Changes to a minibinder against a Peribacillus DUF3168 protein

The target is a DUF3168 domain-containing protein from Peribacillus.

Target sequence: MKDLEVPVMSALLNDEQIATLTKGNIHRWVVPQPENGQELEYPIIRVIEIDNYDGHYADNKATISEIPIQIDLWVQGDPSELQNLIDQNMKALHLTRIGVSSRYEPDTGAMRKIFRYKGQVSL

Starting binder: SRLFRREAKELIEKFRRFVESGDYTREEMEELLFDAEDFLKELKSVRRKLKAAIESNEEYRKWFKRHYREIEVFIEELEELVERIRRVLR

Modelled complex:
């Protein structure tokens, strides 16, 4: 099984515009909590592969397994520039966007964008 | 973890408000179920990644174990929530 998180993380971390906008605040799996009760610093990007996306029923032959990858973006303000940069990087990796959703978080004033992409992995 | 706590709290409080008020449609409760199950799937994916990291990475093992334990708590809370929602929809 190929790990799509590594190339996704590498692409995002190596993008100079993303690095500048996020100040390198890009994480796998969980977003670390600041010490001493400090507020989270925005923008934040988080990457995780989501288990058990099954596009195939019991197939007795070797099949391509779809691995959904989720990228969360939290931004206080307009997410459009980071959204476009993320999408450009994922297209360059040949990942297909399968969904985008948004949630406003009133406690922090952050817009959360949830992107889901698919890449195919040959078994 | 604060972001996971916030999402878990929002789902649990929405369920509580529905039950206490009785002011909800079946469709609204089904939507809550979908959201809770979707979040639970995400939490379980994070748990699997942390478990693998604990087994393979001695340098950061304590950090991974702390987060693993936190994720386990959220999974238990969301599993209970999902079960409660399903009972209402039955």
């Amino acid at each position: 099984m190929k790990d799509l998180e590594v190339p996704v993380m590498s692409a995002l971390l190596n993008d100079e515009q993303i690095a500048t906008l996020t100040k390198g605040n890009i994480h796998r799996w969980v977003v670390p909590q600041p010490e001493n009760g400090q507020e989270l610093e925005y923008p934040i990007i988080r990457v995780i592969e989501i288990d058990n996306y099954d596009g195939h029923y019991a197939d007795n032959k070797a099949t391509i397994s779809e691995i959904p990858i989720q990228i969360d973006l939290w931004v206080q303000g307009d997410p459009s520039e980071l959204q476009n940069l993320i999408d450009q990087n994922m297209k360059a990796l040949h990942l297909t966007r399968i969904g985008v959703s948004s949630r406003y978080e009133p406690d922090t004033g952050a817009m959360r964008k949830i992107f889901r992409y698919k890449g195919q992995v040959s078994l | 973890s604060r972001l996971f706590r916030r999402e878990a709290k929002e789902l649990i409080e929405k369920f509580r408000r529905f039950v206490e008020s009785g002011d909800y449609t079946r469709e609204e409760m089904e939507e809550l179920l979908f959201d809770a199950e979707d979040f639970l799937k995400e939490l379980k994916s994070v748990r699997r990644k942390l478990k693998a990291a604990i087994e393979s990475n001695e340098e950061y093992r304590k950090w991974f174990k702390r987060h693993y334990r936190e994720i386990e708590v959220f999974i238990e809370e969301l599993e209970e929530l999902v079960e409660r929602i399903r009972r209402v929809l039955r």

All structures and effects on binding described here are computed predictions, not experimental measurements.

The first trial is L3→I/K49→P. Binder L3, in helix 1, rests against target V31, L40 and W74, while K49, in helix 2, lies on target W29 and pairs with E5 and E49. The variant scores far below the starting design, which remains the reference. No reliable pose emerges. Proline removes the charge and probably distorts the helix, though isoleucine may contribute.

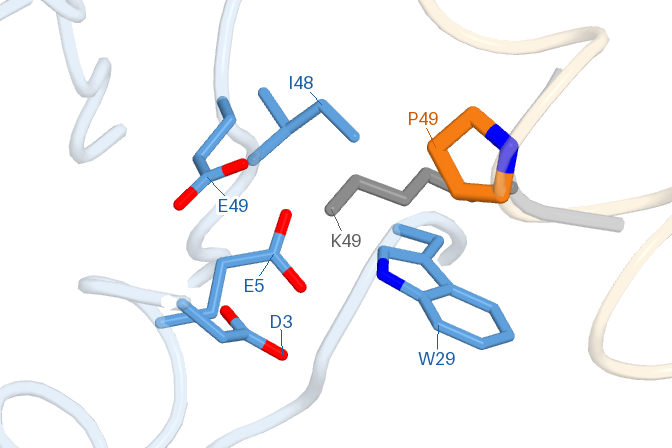
K49→P (old side chain gray, new orange) laid onto the earlier pose, with target E5, W29 and E49 in blue. In every panel, a dashed line is a polar contact in that particular model; a bond that most other predictions lack is treated as absent in the text.

Trial 2, D38→Q/V46→I, alters two helix 2 residues that contact target R116 and I48, respectively. It is predicted to be harmless, and the reference stays. The glutamine only grazes R116, while the isoleucine reaches target W29 as well as I48. Either the effects cancel or neither matters much.

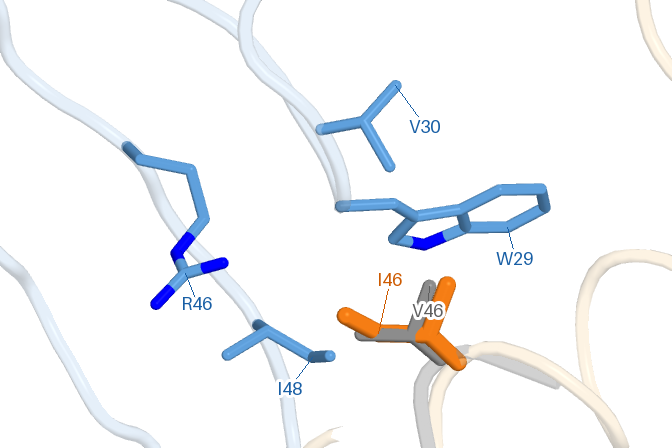
V46→I beside target W29, V30 and I48.

Trial 3 is R2→P/K41→L/K44→R/S45→T. Binder R2, in the opening loop, pairs with target E39. In helix 2, K41 and S45 lie against target I50, S45 also hydrogen-bonds to the D51 backbone, and K44 has no lasting partner. The result is a predicted gain, and this becomes the reference. P2 settles against target Q33 and L40, L41 covers I50, and T45 keeps the hydrogen bond while also touching I48 and D51; R44 stays free. Better nonpolar packing is a plausible cause, but no single change can be credited.

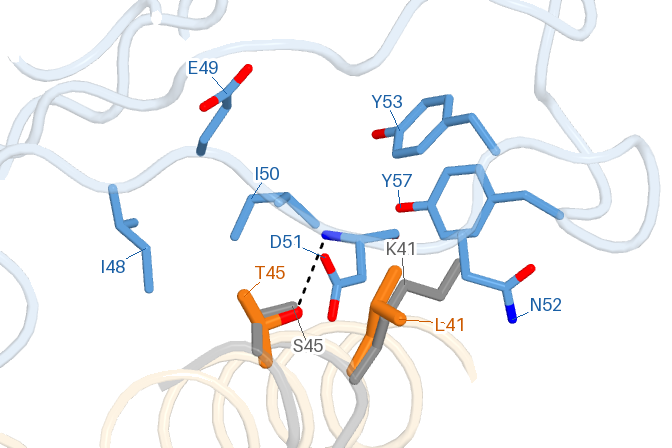
S45→T and K41→L near target I48, I50 and D51.

In trial 4, E10→R/K49→R, binder E10 in helix 1 starts near the like-charged target E105, and K49 touches target E5, W29 and I48. The pair is predicted to impair binding and is dropped. R49 forms salt bridges with target D3, E5 and E49 but approaches R28, and R10 approaches target R103. These repulsions may outweigh the added pairing.

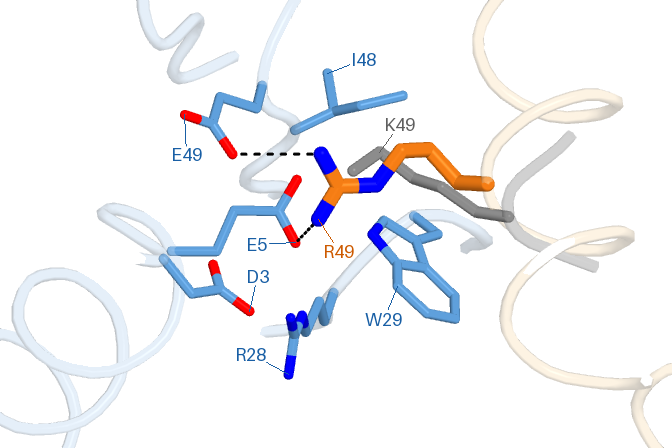
K49→R among target D3, E5, R28, W29 and E49.

Trial 5, E10→L/V46→I, replaces that same glutamate and a valine that now only brushes target W29, V30 and I48. It scores level with the reference and is not kept. L10 lies against target E105, and I46 against V30 and I48, but the closer fit brings no evident benefit.

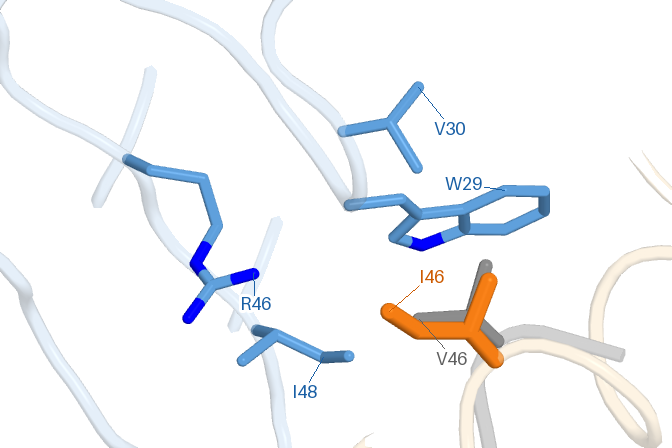
V46→I with target W29, V30 and I48.

Trial 6 tries L3→V/K49→S, shortening the leucine on target V31, L40 and W74 and the lysine on target E5, W29 and I48. A large predicted loss follows, so the reference stands. The binder has no dependable placement. Serine offers neither lysine's charge nor its long aliphatic stem, although this trial alone cannot clear the valine.

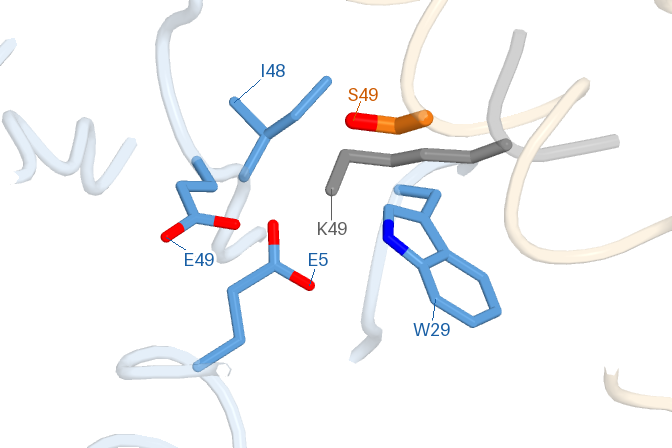
K49→S with target E5, W29, I48 and E49.

Trial 7, L3→V/D38→F, repeats that change to the leucine and replaces the aspartate paired with target R116. This is predicted to be tolerated, without displacing the reference. V3 keeps target V31 and W74 but loses L40, and F38 lies against R116. Since valine can serve here, K49→S is the likelier cause of the previous loss.

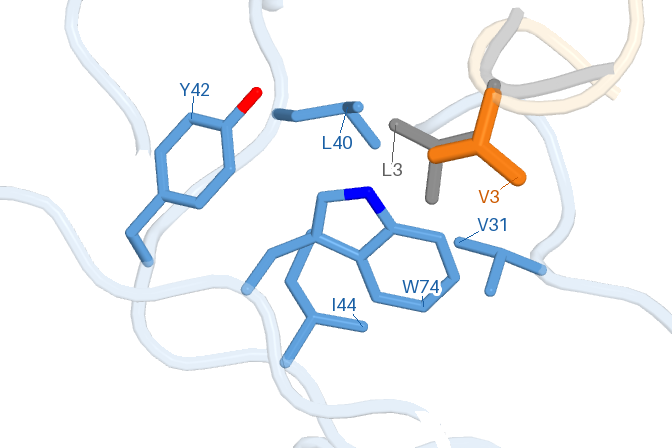
L3→V beside target V31, L40 and W74.

Trial 8 combines P2→L/D35→Y/D38→Y/R48→I. The proline touches target Q33 and L40, and the other three, all in helix 2, form salt bridges with target R103, R116 and D51, respectively. The set is predicted to be damaging and is discarded. The binder adopts a different pose, with Y35 along target H27 to V30 and both tyrosines on P32, while L2 and I48 find no stable partner. Removing so much charge pairing probably undermines the original placement.

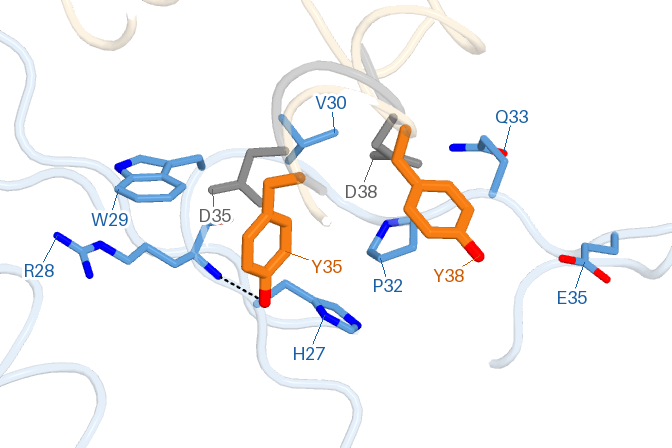
D35→Y and D38→Y near target H27, R28, W29, V30 and P32, with the old binder laid onto the new pose.

Trial 9 is E42→I/K49→N. Binder E42, in helix 2, pairs with target R46 and touches I50, but sits near the acidic D72; K49 still meets target E5, W29 and I48. The changes are predicted to be very harmful, and neither is kept. No convincing complex forms, again after a loss of K49, though the missing bridge to R46 could also matter.

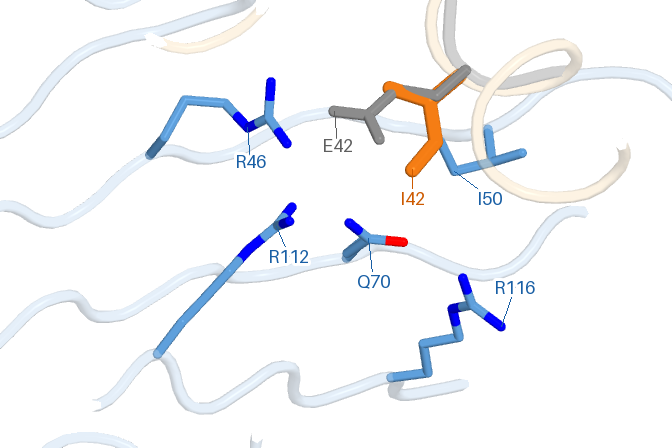
E42→I laid onto the earlier pose, near target R46, I50 and Q70.

Trial 10, L3→F/E10→K, enlarges the leucine on target V31, L40 and W74 and reverses the charge beside target E105. It scores below the reference, which is retained. K10 pairs with target D107, but F3 leaves W74 for P32, Q33 and P34, and binder E7 loses its bridge to target R103. The ring may be too bulky for the leucine's site, or a positive residue at 10 may be unwelcome, as trial 4 also allows.

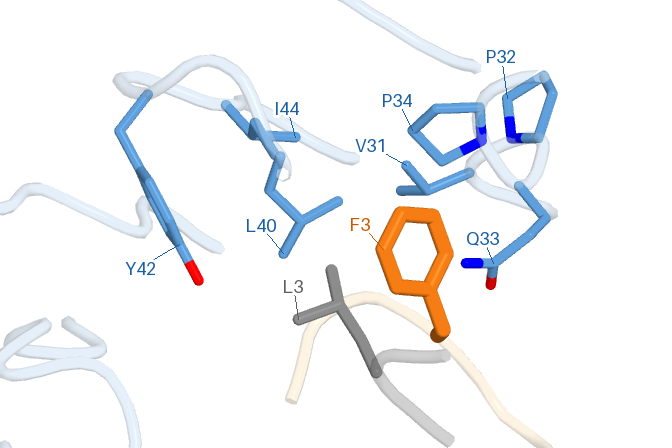
L3→F with target V31, P32, Q33, P34 and L40.

Trial 11 makes F39→E/E42→T in helix 2. The phenylalanine has no consistent target contact, and the glutamate sits among target R46, I50 and D72. Together they are predicted to improve binding, giving a new reference. E39 bridges target R103 and R112, T42 hydrogen-bonds to target Q70, and binder F4 now rests on target R46. Negative charge has in effect moved away from D72 toward a cluster of arginines, which probably suits it better.

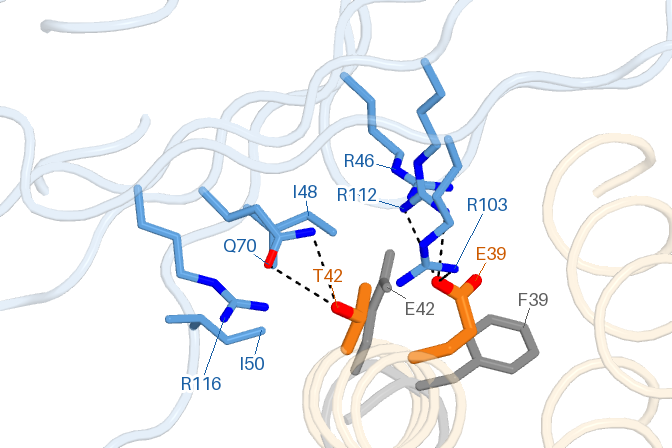
E42→T and F39→E among target R46, Q70, R103 and R112.

Trial 12 is L3→W/R6→W/T45→M/K49→I. In helix 1, L3 contacts target V31, L40, I44 and W74, and R6 touches T108 and hydrogen-bonds to Y42. T45 lies on target I50 and D51, and K49 on target E5, W29 and E49. This brings a large predicted loss and is set aside. The pose becomes uncertain; crowding by the tryptophans and removal of the lysine are both plausible causes.

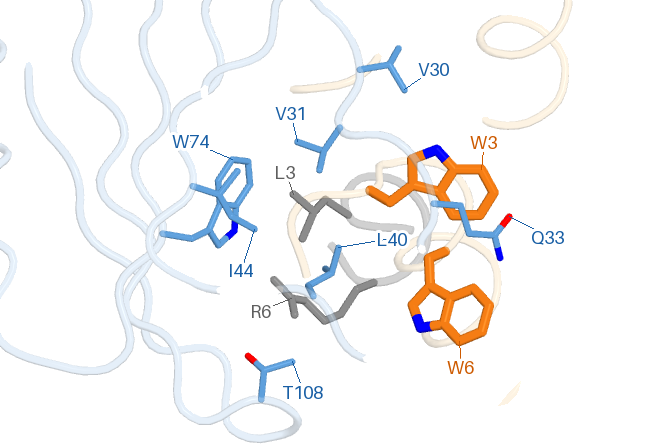
L3→W and R6→W near target V31, L40, I44, W74 and T108.

Trial 13, E7→A/E39→A, removes glutamates from helices 1 and 2, both paired with target R103 and R112. The variant scores far below the reference and goes no further. A7 scarcely reaches R112, A39 has no regular contact, and binder D38 also loses its bridge to R103. The arginines are apparently left short of countercharge.

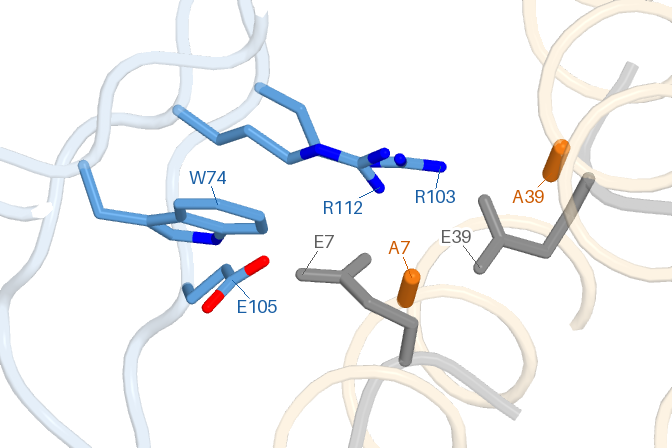
E7→A and E39→A beside target R103 and R112.

Trial 14, E7→A/E10→L, again removes the glutamate paired with target R103 and R112, along with the one near target E105 and D107. It is predicted to be advantageous and becomes the reference. A7 makes little contact, while L10 rests on target E105 and P106, without the former repulsion. E7 thus seems dispensable while E39 serves the arginines. The leucine cannot take sole credit, since it brought no gain alongside V46→I in trial 5.

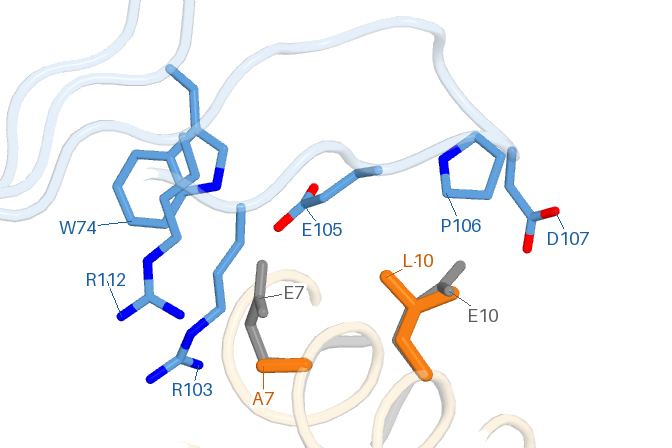
E10→L and E7→A near target R103, E105, P106, D107 and R112.

Trial 15, F4→W/T45→H, enlarges the helix 1 residue on target R46 and the helix 2 residue on target I50. It is predicted to impair binding severely, leaving the reference in place. H45 keeps I50 and hydrogen-bonds to the target D51 backbone, but W4 moves to target V30, and binder L3 and R6 lose target I44 and Y42. Helix 1 may be unseated, though the contacts hardly explain so large a loss.

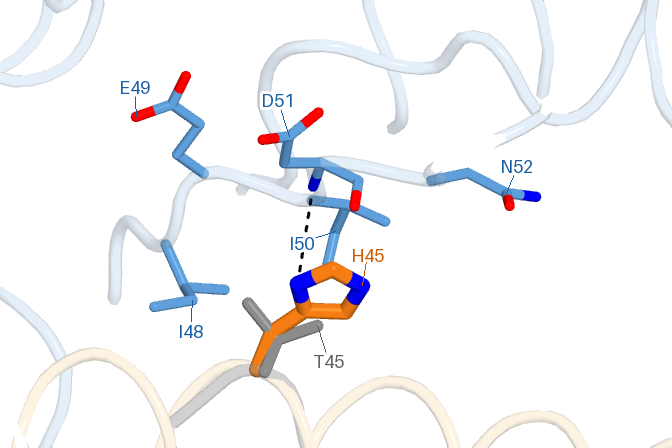
T45→H with target I48, I50 and D51.

Trial 16 is V46→I/H67→N. The valine touches target W29 and I48, and the histidine, in helix 3, touches target V30. The predicted effect is neutral, so the reference is unchanged. Both new residues keep those partners, consistent with some latitude at these positions.

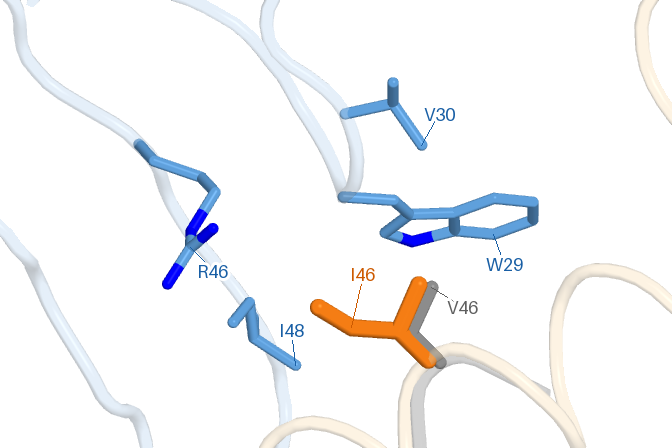
V46→I against target W29, V30 and I48.

The best design comes from trial 14. It carries R2→P/E7→A/E10→L/F39→E/K41→L/E42→T/K44→R/S45→T and scores far above the start, with a confidently predicted interface.

Final binder: SPLFRRAAKLLIEKFRRFVESGDYTREEMEELLFDAEDELLTLRTVRRKLKAAIESNEEYRKWFKRHYREIEVFIEELEELVERIRRVLR

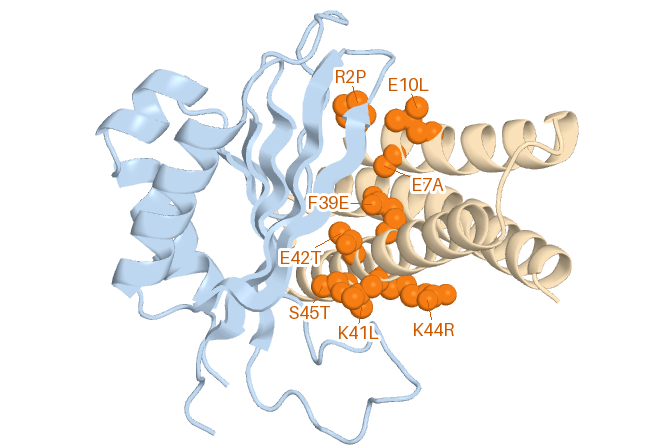
The whole final complex, with the target pale blue, the binder pale orange and side chains that differ from the start as orange spheres.

The predictions favor a binder that joins two nonpolar patches through well-placed charges. Target V31, L40, I44 and W74 suit a modest aliphatic residue at binder position 3, with proline beside it at 2. Target W29, I48 and I50 take the helix 2 face formed by L41, T45, V46, L50 and A53. Lysine is preferred at binder position 49, lying across target W29 to reach E5; every variant lacking it scores lower, although each carries another change too.

Between the patches, target R103 and R112 call for an acid, supplied by binder E39, whereas D38 is more replaceable. The best design also puts a small, neutral hydrogen-bonding residue at 42 for target Q70, and leucine at 10 against target E105 and P106. The predictions argue against stripping the acids from both 7 and 39 and, less firmly because the changes come in combination, against positive charge at 10 or bulkier side chains at 3, 4, 6 and 45.